Recognition of a nematode GOLD domain by an antibody Fv

The target is a GOLD domain-containing protein from Rhabditina, a group of nematodes, and the sequence used may be just one domain of it. The binder is an antibody Fv, made of paired heavy-chain and light-chain variable domains. Every structure and outcome here is computed, and no binding has been measured.

Target sequence: EIADRLSAKRDPIHSSKYWTPDDLAPAVSNLTRVNIPAGRKMNISFVLKSTSPAHFVINRYGNRTYGMSILYSSSQDPSIDTSEMVDWSPFFEYPSMPTVDRMRERAPGPGVYRVVFHNETAWIRSLDVCYRVVFEDDNG

Starting design: VH: EVQLVESGGGLVQPGGSLRLSCAASGFTISRYRMHWVRQAPGKGLEWVASIIVSLGLTYYADSVKGRFTISADTSKNTAYLQMNSLRAEDTAVYYCARETDGPYGDGFDYWGQGTLVTVSS VL: DIQMTQSPSSLSASVGDRVTITCRASQSIGNFLAWYQQKPGKAPKLLIYSASTLQSGVPSRFSGSRSGTDFTLTISSLQPEDFATYYCQQSYNGPSLTFGQGTKVEIK

Co-folded model of the target and the binder:
Amino acid sequence: EIADRLSAKRDPIHSSKYWTPDDLAPAVSNLTRVNIPAGRKMNISFVLKSTSPAHFVINRYGNRTYGMSILYSSSQDPSIDTSEMVDWSPFFEYPSMPTVDRMRERAPGPGVYRVVFHNETAWIRSLDVCYRVVFEDDNG
Amino acid sequence: EVQLVESGGGLVQPGGSLRLSCAASGFTISRYRMHWVRQAPGKGLEWVASIIVSLGLTYYADSVKGRFTISADTSKNTAYLQMNSLRAEDTAVYYCARETDGPYGDGFDYWGQGTLVTVSS
Amino acid sequence: DIQMTQSPSSLSASVGDRVTITCRASQSIGNFLAWYQQKPGKAPKLLIYSASTLQSGVPSRFSGSRSGTDFTLTISSLQPEDFATYYCQQSYNGPSLTFGQGTKVEIK
Repeated sequence: EIADRLSAKRDPIHSSKYWTPDDLAPAVSNLTRVNIPAGRKMNISFVLKSTSPAHFVINRYGNRTYGMSILYSSSQDPSIDTSEMVDWSPFFEYPSMPTVDRMRERAPGPGVYRVVFHNETAWIRSLDVCYRVVFEDDNG
Repeated sequence: EVQLVESGGGLVQPGGSLRLSCAASGFTISRYRMHWVRQAPGKGLEWVASIIVSLGLTYYADSVKGRFTISADTSKNTAYLQMNSLRAEDTAVYYCARETDGPYGDGFDYWGQGTLVTVSS
Repeated sequence: DIQMTQSPSSLSASVGDRVTITCRASQSIGNFLAWYQQKPGKAPKLLIYSASTLQSGVPSRFSGSRSGTDFTLTISSLQPEDFATYYCQQSYNGPSLTFGQGTKVEIK
């Protein structure tokens, strides 16, 4: 067990210099990986059915600066048109962190949550993003 | 109901200009990528230009780069294609299309009826 | 640019036939491929996007699949309304989209 954690720590000291690759490797391996081509974006929809209070939680990692926004609708239809949804978490460009970045926000209610990863301004380079979304029930 | 209605096509001499309009209803173009696609008589589909309306980012096929300009006016919910220095090979039906709102945002789910542009001496 | 090569350029078939149309990309494009149907004098209609996802309202006899850079549109049992021209289109390269040259499906 100790050896397993230590064996993942064989990389050189980075310029940010006080973290280890082990913290990135396990978190990234547990996330869904997507590649977003130059000039494209990617939408991922999640449905919260429960009316009980909950938090929207996203763990995320980009191999470089990545754009993200989140839209919301009280509709239960995951194919709902983006034009019918509202901006819940507005567009922002996030830095590539040495560790998986965790965002946790109180969910506005049941409905569709559409995460949008953006690479529209790229002319050549694709963007690698890893993510995992869960809804954490406040009762537990 | 989503609708796209093109207008502004017609007959023009080589070297001339035309401006095509694509009036959108049933959705707000500011959240979408809009496209122009043309089809010469008896030929296949050719992508011409795209705009990511919210960002003002534009892309063009090599065959029209420098001559055509795609734009949008969100207050009128309308996209435009300004065509300059027209050539005989630009003769085609011009379609306006909206990119899907699917998970990967690919494919054009709504198209207008098309407007004919004829470039002839 | 990414070139999309469709085959065949045309085919003749009877109602009830299984029809297969292929499209080959000149490079890897992942699942960024759409299929369209076009009837004479009409705008194209989206059938399939993301290589295999059926657009809402499109009959289930249509399906799409991918093997590497080869993409297939299948009509499991051809109907009279399916006689049309079919186009594939890549959207992997966001700054430069391309269509295949089309496949005309005619009544035998």

Residues are numbered sequentially along each chain, not by an antibody convention. The site centres on a target loop, Pro37 to Gly39, and the strand that follows through Arg40, Lys41, Met42 and Asn43. It extends to a loop running from Glu120 to Trp123, to Arg114 in another strand, and to Asp81 and the helical Thr82 and Ser83. Each trial mutates the current lead, the best design so far, and is compared with it.

Trial 1. Light-chain Y92R and G94Q both fall in CDR-L3, where Tyr92 rests against target Pro37 and Gly94 shares a main-chain hydrogen bond with target Ala38. The variant ranks lower and is set aside. It has no reliably modelled pose, so its contacts are unknown. Losing an aromatic partner for the proline could be responsible, as could crowding at the glycine.

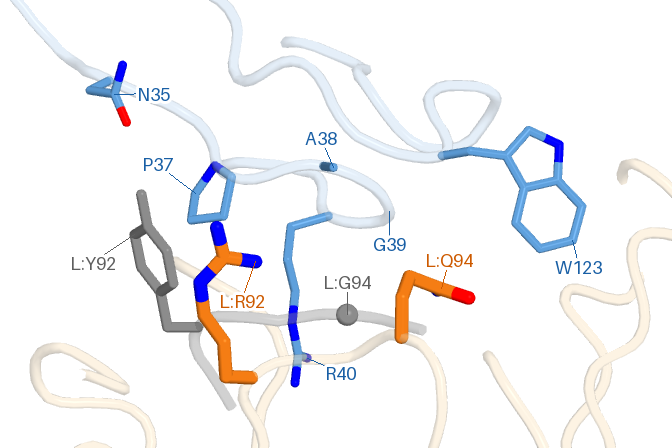
Light-chain Y92R and G94Q beside target Pro37, Ala38, Gly39 and Arg40, with old side chains in gray, new ones in orange and target residues in blue. Dashes in these pictures mark polar contacts in a single prediction; the text counts only contacts that most of the models share.

Trial 2. Light-chain G94W, made alone, puts the largest side chain on the glycine that bonds to the backbone of target Ala38. Predicted binding is reduced, and the starting design remains the current lead. The complex again cannot be modelled with confidence. Such a close approach between backbones probably leaves little room, or needs a conformation that glycine adopts most easily.

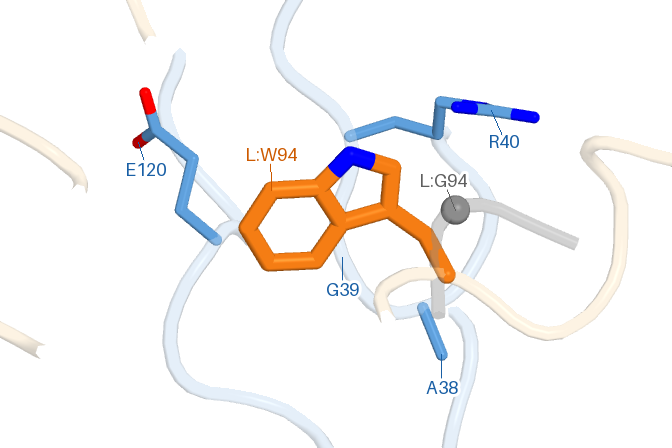
Light-chain G94W near target Ala38, Gly39, Arg40 and Glu120.

Trial 3. Heavy-chain V53P replaces a CDR-H2 valine that has no consistent contact with the target. This design ranks higher and becomes the current lead. Pro53 makes no consistent contact either, so the interface does not explain the gain. Proline restricts the backbone and may steady the loop from which heavy-chain Ile52, Leu55 and Leu57 reach target Glu120.

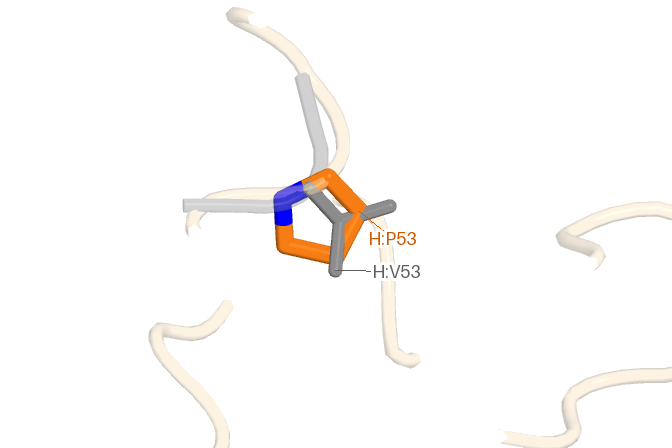
Heavy-chain V53P, with no target residue near enough to be drawn.

Trial 4. Heavy-chain Y32F in CDR-H1 is paired with light-chain S91L in CDR-L3. Tyr32 hydrogen-bonds to target Asp81, and the backbone of Ser91 to target Arg40. Predicted binding is greatly reduced, and neither mutation is kept. No dependable pose emerges. Phenylalanine lacks the hydroxyl that suits a carboxylate, while leucine may crowd the arginine, and the trial cannot separate these effects.

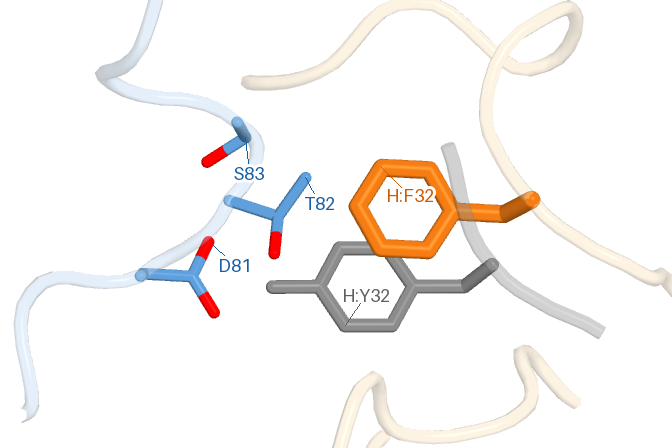
Heavy-chain Y32F beside target Asp81, Thr82 and Ser83.

Trial 5. Heavy-chain T28Y enlarges a CDR-H1 residue that only grazes target Ser83, and heavy-chain G105L adds a side chain to a CDR-H3 glycine whose backbone bonds to target Arg40. The pair ranks much lower and is dropped. Its placement on the target is uncertain. Leucine may fit poorly against the target strand, though the tyrosine could also be at fault.

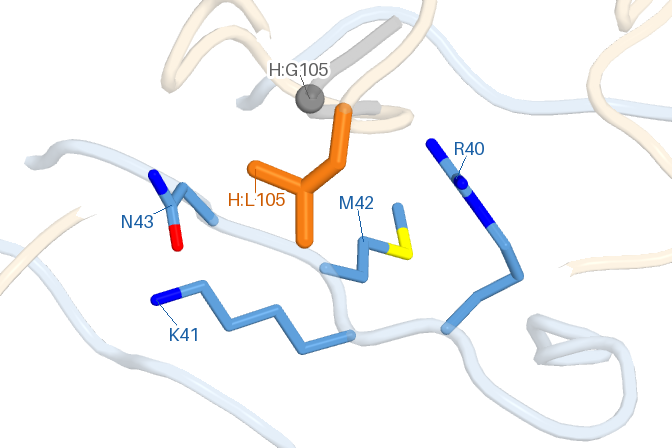
Heavy-chain G105L beside the target strand from Arg40 to Asn43.

Trial 6. Heavy-chain Y104D replaces a CDR-H3 ring lying on target Met42, and light-chain F32W enlarges a CDR-L1 ring lying on target Pro37. Predicted binding is improved, and both mutations enter the current lead. Trp32 now covers target Arg40 as well as Pro37, whereas Asp104 has no lasting contact. Nearby, heavy-chain Pro103 gains packing on target Ser79, and heavy-chain Arg31 gains it on Ser83 while losing its bond to Met85. Heavy-chain Asp101 moves away from the like charge of target Asp81 and trades a side-chain bond to Thr82 for one from its backbone. A broad indole suits both proline and arginine, so it is a plausible source of the gain, but the aspartate may contribute by letting CDR-H3 resettle.

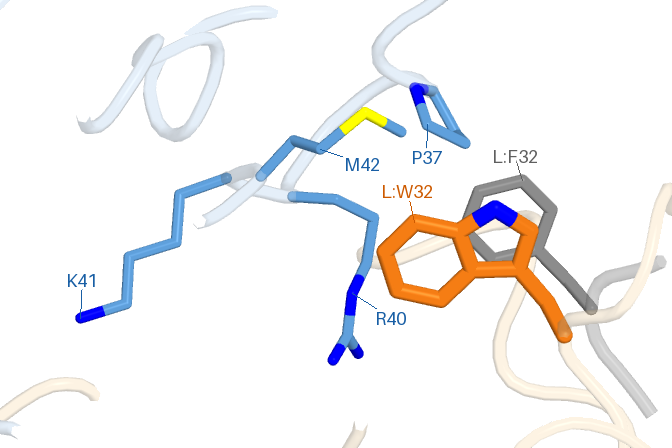
Light-chain F32W beside target Pro37, Arg40, Lys41 and Met42.

Trial 7. Heavy-chain D101N is combined with light-chain W32Y. In the current lead, Asp101 of CDR-H3 forms a salt bridge with target Lys41 and hydrogen-bonds to Asn43 and Thr82, while Trp32 covers target Pro37 and Arg40. The variant ranks far lower and is discarded. It yields no trustworthy pose. Asparagine keeps the shape of aspartate but not the charge needed for a salt bridge, and tyrosine offers less surface than tryptophan, so either could matter.

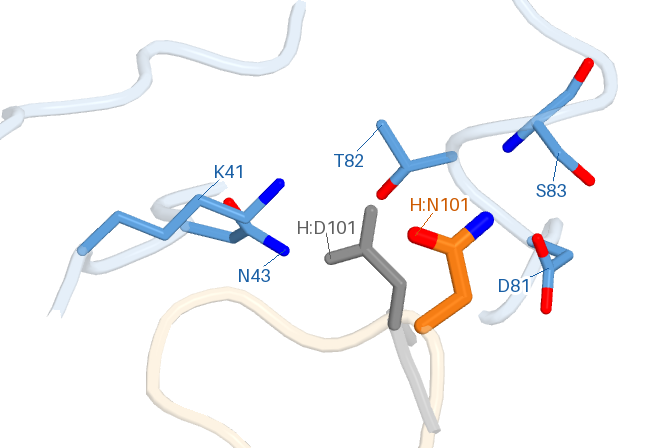
Heavy-chain D101N, overlaid on the current lead's pose, near target Lys41, Asn43, Asp81 and Thr82.

Trial 8. Heavy-chain E99D shortens, by one methylene, the CDR-H3 acid that forms a salt bridge with target Arg40. Predicted binding is sharply reduced, so Glu99 stays. The binder is no longer placed with confidence. Because this lone mutation preserves the charge, the likely issue is geometry: aspartate may be too short to meet the arginine.

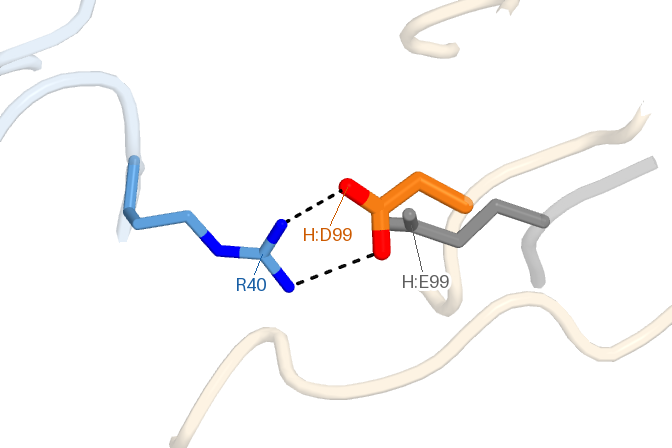
Heavy-chain E99D beside target Arg40.

Trial 9. Heavy-chain R31K and G105P are made together. Arg31 of CDR-H1 bonds to the backbone of target Thr82 and leans on Ser83, while Gly105 by now has no regular target contact. The design ranks much higher and takes over as the current lead. Lys31 still leans on Ser83 and now bonds to that residue's backbone. Pro105 lies against target Lys41 and Asn43, and its backbone bonds to Arg40. Heavy-chain Asp101 and Gly102 gain hydrogen bonds to target Thr82 and Arg114, respectively, although Pro103 loses its packing on Arg114. The proline may hold CDR-H3 in a shape that matches the strand, but its share of the gain cannot be separated from the lysine's.

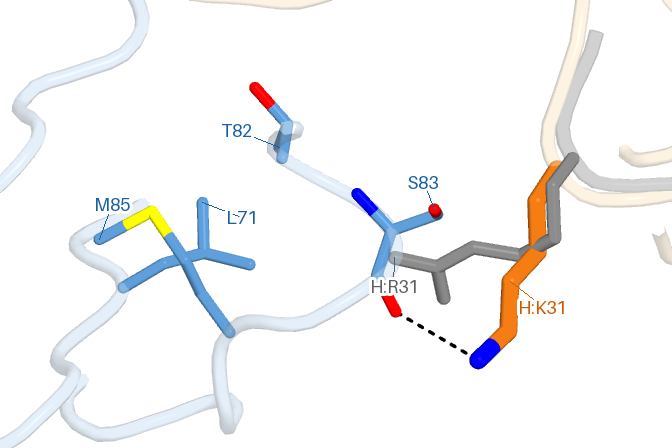
Heavy-chain R31K near target Leu71, Thr82, Ser83 and Met85.

Trial 10. Heavy-chain P103Y and P105A exchange both CDR-H3 prolines. Pro103 sits against target Leu6 and Ser79, and Pro105 against the strand at Arg40, Lys41 and Asn43. Predicted binding is strongly reduced, and the prolines are retained. No convincing pose is found. The loop may become too flexible without them, or the tyrosine may be too large for its space.

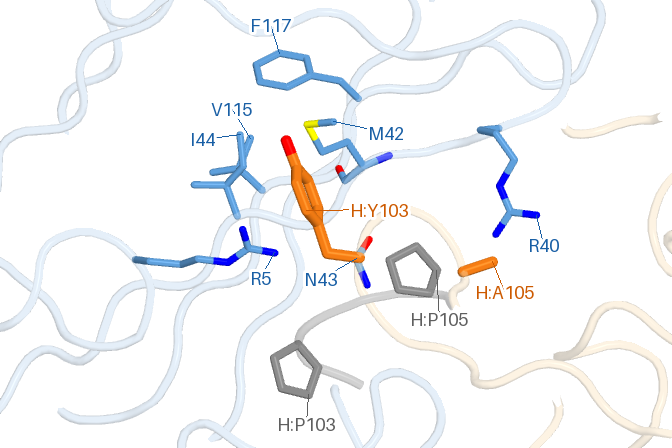
Heavy-chain P103Y and P105A, overlaid on the current lead's pose, near target Arg5, Arg40, Met42, Asn43 and Phe117.

Trial 11. Heavy-chain D104G removes a side chain with no persistent target contact, and light-chain G94S adds a small one where the backbone bonds to target Ala38. This combination ranks far lower and is not carried forward. Gly104 makes a main-chain bond with target Asn43, while Ser94 gives up Ala38 to bond to Gly39 and touch Arg40. Light-chain Ser91 and Tyr92 gain bonds to target Arg40 and Asn35, but heavy-chain Lys31, Asp101 and Gly102 lose bonds to Ser83, Thr82 and Arg114, respectively. The binder may have shifted, with the new contacts failing to make up for the old.

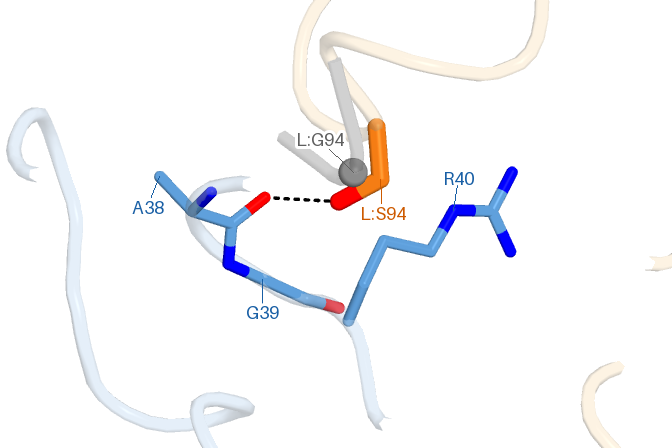
Light-chain G94S beside target Ala38, Gly39 and Arg40.

Trial 12. Heavy-chain E99W and P105Y put aromatic rings in place of the glutamate paired with target Arg40 and the proline lying on Lys41 and Asn43. Predicted binding is greatly reduced, and the current lead stands. The modelled pose is too uncertain to read contacts from. Tryptophan cannot supply the salt bridge, and either ring could crowd the strand.

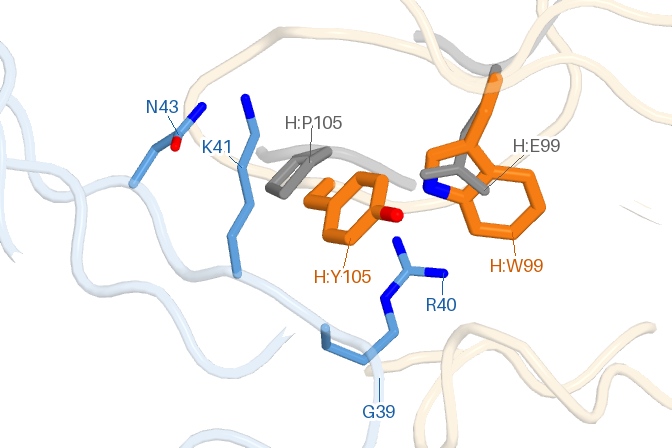
Heavy-chain E99W and P105Y, overlaid on the current lead's pose, near target Gly39, Arg40, Lys41 and Asn43.

Trial 13. Heavy-chain Y59H accompanies light-chain Y92L. Tyr59 of CDR-H2 bonds to the backbone of target Glu120 and packs against Trp123, and Tyr92 rests on target Pro37. The variant ranks much lower, so both tyrosines stay. His59 and Leu92 keep their packing partners, but the bond to Glu120 disappears. Heavy-chain Leu57 also parts from target Thr121, and light-chain Pro95 from Ala38 and Trp123. The shorter histidine may loosen this edge of the interface, though the leucine cannot be excluded as a cause.

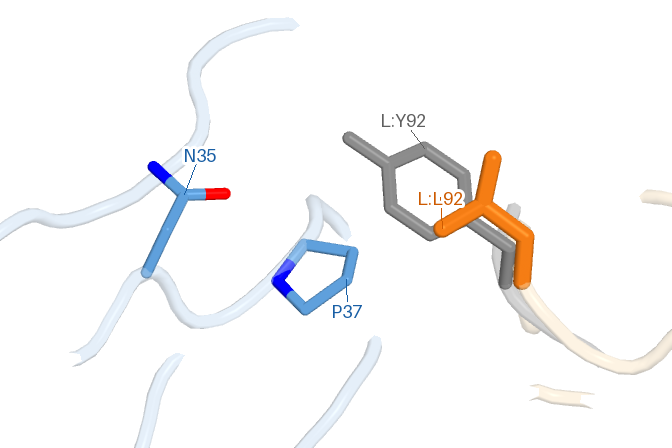
Light-chain Y92L beside target Asn35 and Pro37.

Trial 14. Light-chain S91G removes the side chain of a serine that now only brushes target Arg40. Predicted binding is essentially unchanged, and the current lead is kept. The backbone of Gly91 bonds to Arg40, while heavy-chain Pro105 loses its own bond to that residue. One interaction appears to replace the other, suggesting that the serine side chain contributes little.

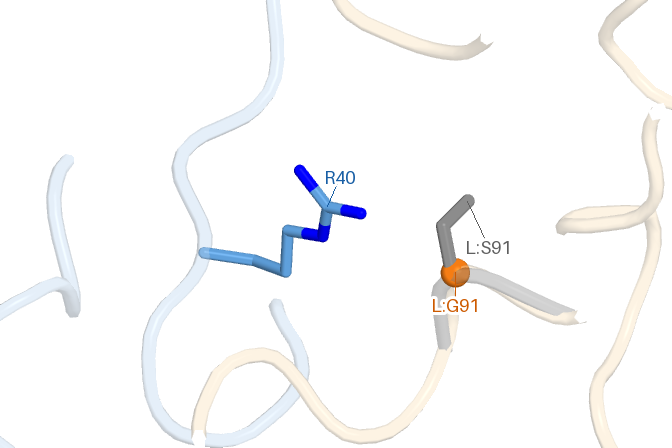
Light-chain S91G beside target Arg40.

The best design overall is the one from trial 9, with heavy-chain R31K, V53P, Y104D and G105P and light-chain F32W. It ranks far higher than the starting design, and its interface is predicted with confidence.

Final design: VH: EVQLVESGGGLVQPGGSLRLSCAASGFTISKYRMHWVRQAPGKGLEWVASIIPSLGLTYYADSVKGRFTISADTSKNTAYLQMNSLRAEDTAVYYCARETDGPDPDGFDYWGQGTLVTVSS VL: DIQMTQSPSSLSASVGDRVTITCRASQSIGNWLAWYQQKPGKAPKLLIYSASTLQSGVPSRFSGSRSGTDFTLTISSLQPEDFATYYCQQSYNGPSLTFGQGTKVEIK

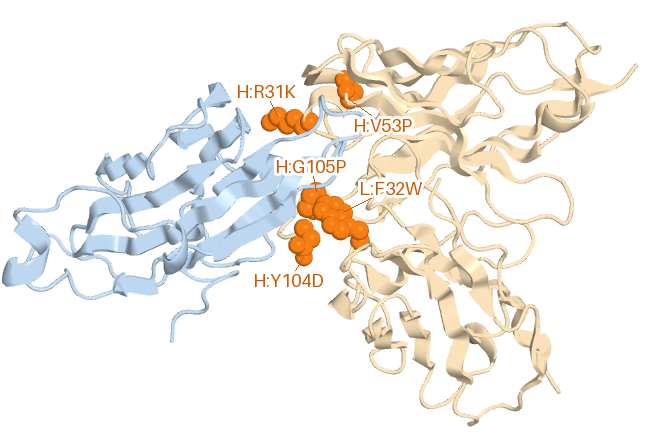
The whole final complex, with the target in pale blue, the binder in pale orange and the side chains that differ from the start as orange spheres.

The predictions favor a binder that meets the target's basic strand with well-placed acids: heavy-chain Glu99 for Arg40, where charge alone is not enough, and heavy-chain Asp101 for Lys41, Asn43 and Thr82. They favor aromatic cover for target Pro37, from light-chain Tyr92 and Trp32, with the indole extending over Arg40 and Met42. At the flanks, heavy-chain Tyr32 and Lys31 offer hydrogen bonds in the region of target Asp81 and Ser83, and heavy-chain Tyr59 spans Glu120 and Trp123. Prolines at heavy-chain 53, 103 and 105 probably help by fixing loop shape, and light-chain 94 is best left as glycine against target Ala38.

The changes the predictions most clearly disfavor, each tested alone, are shortening heavy-chain Glu99 and placing a bulky residue at light-chain 94. The evidence is less direct, coming only from paired mutations, against neutralizing heavy-chain Asp101, replacing the interface tyrosines, putting leucine at light-chain 91, or using alanine, leucine or tyrosine at heavy-chain 105.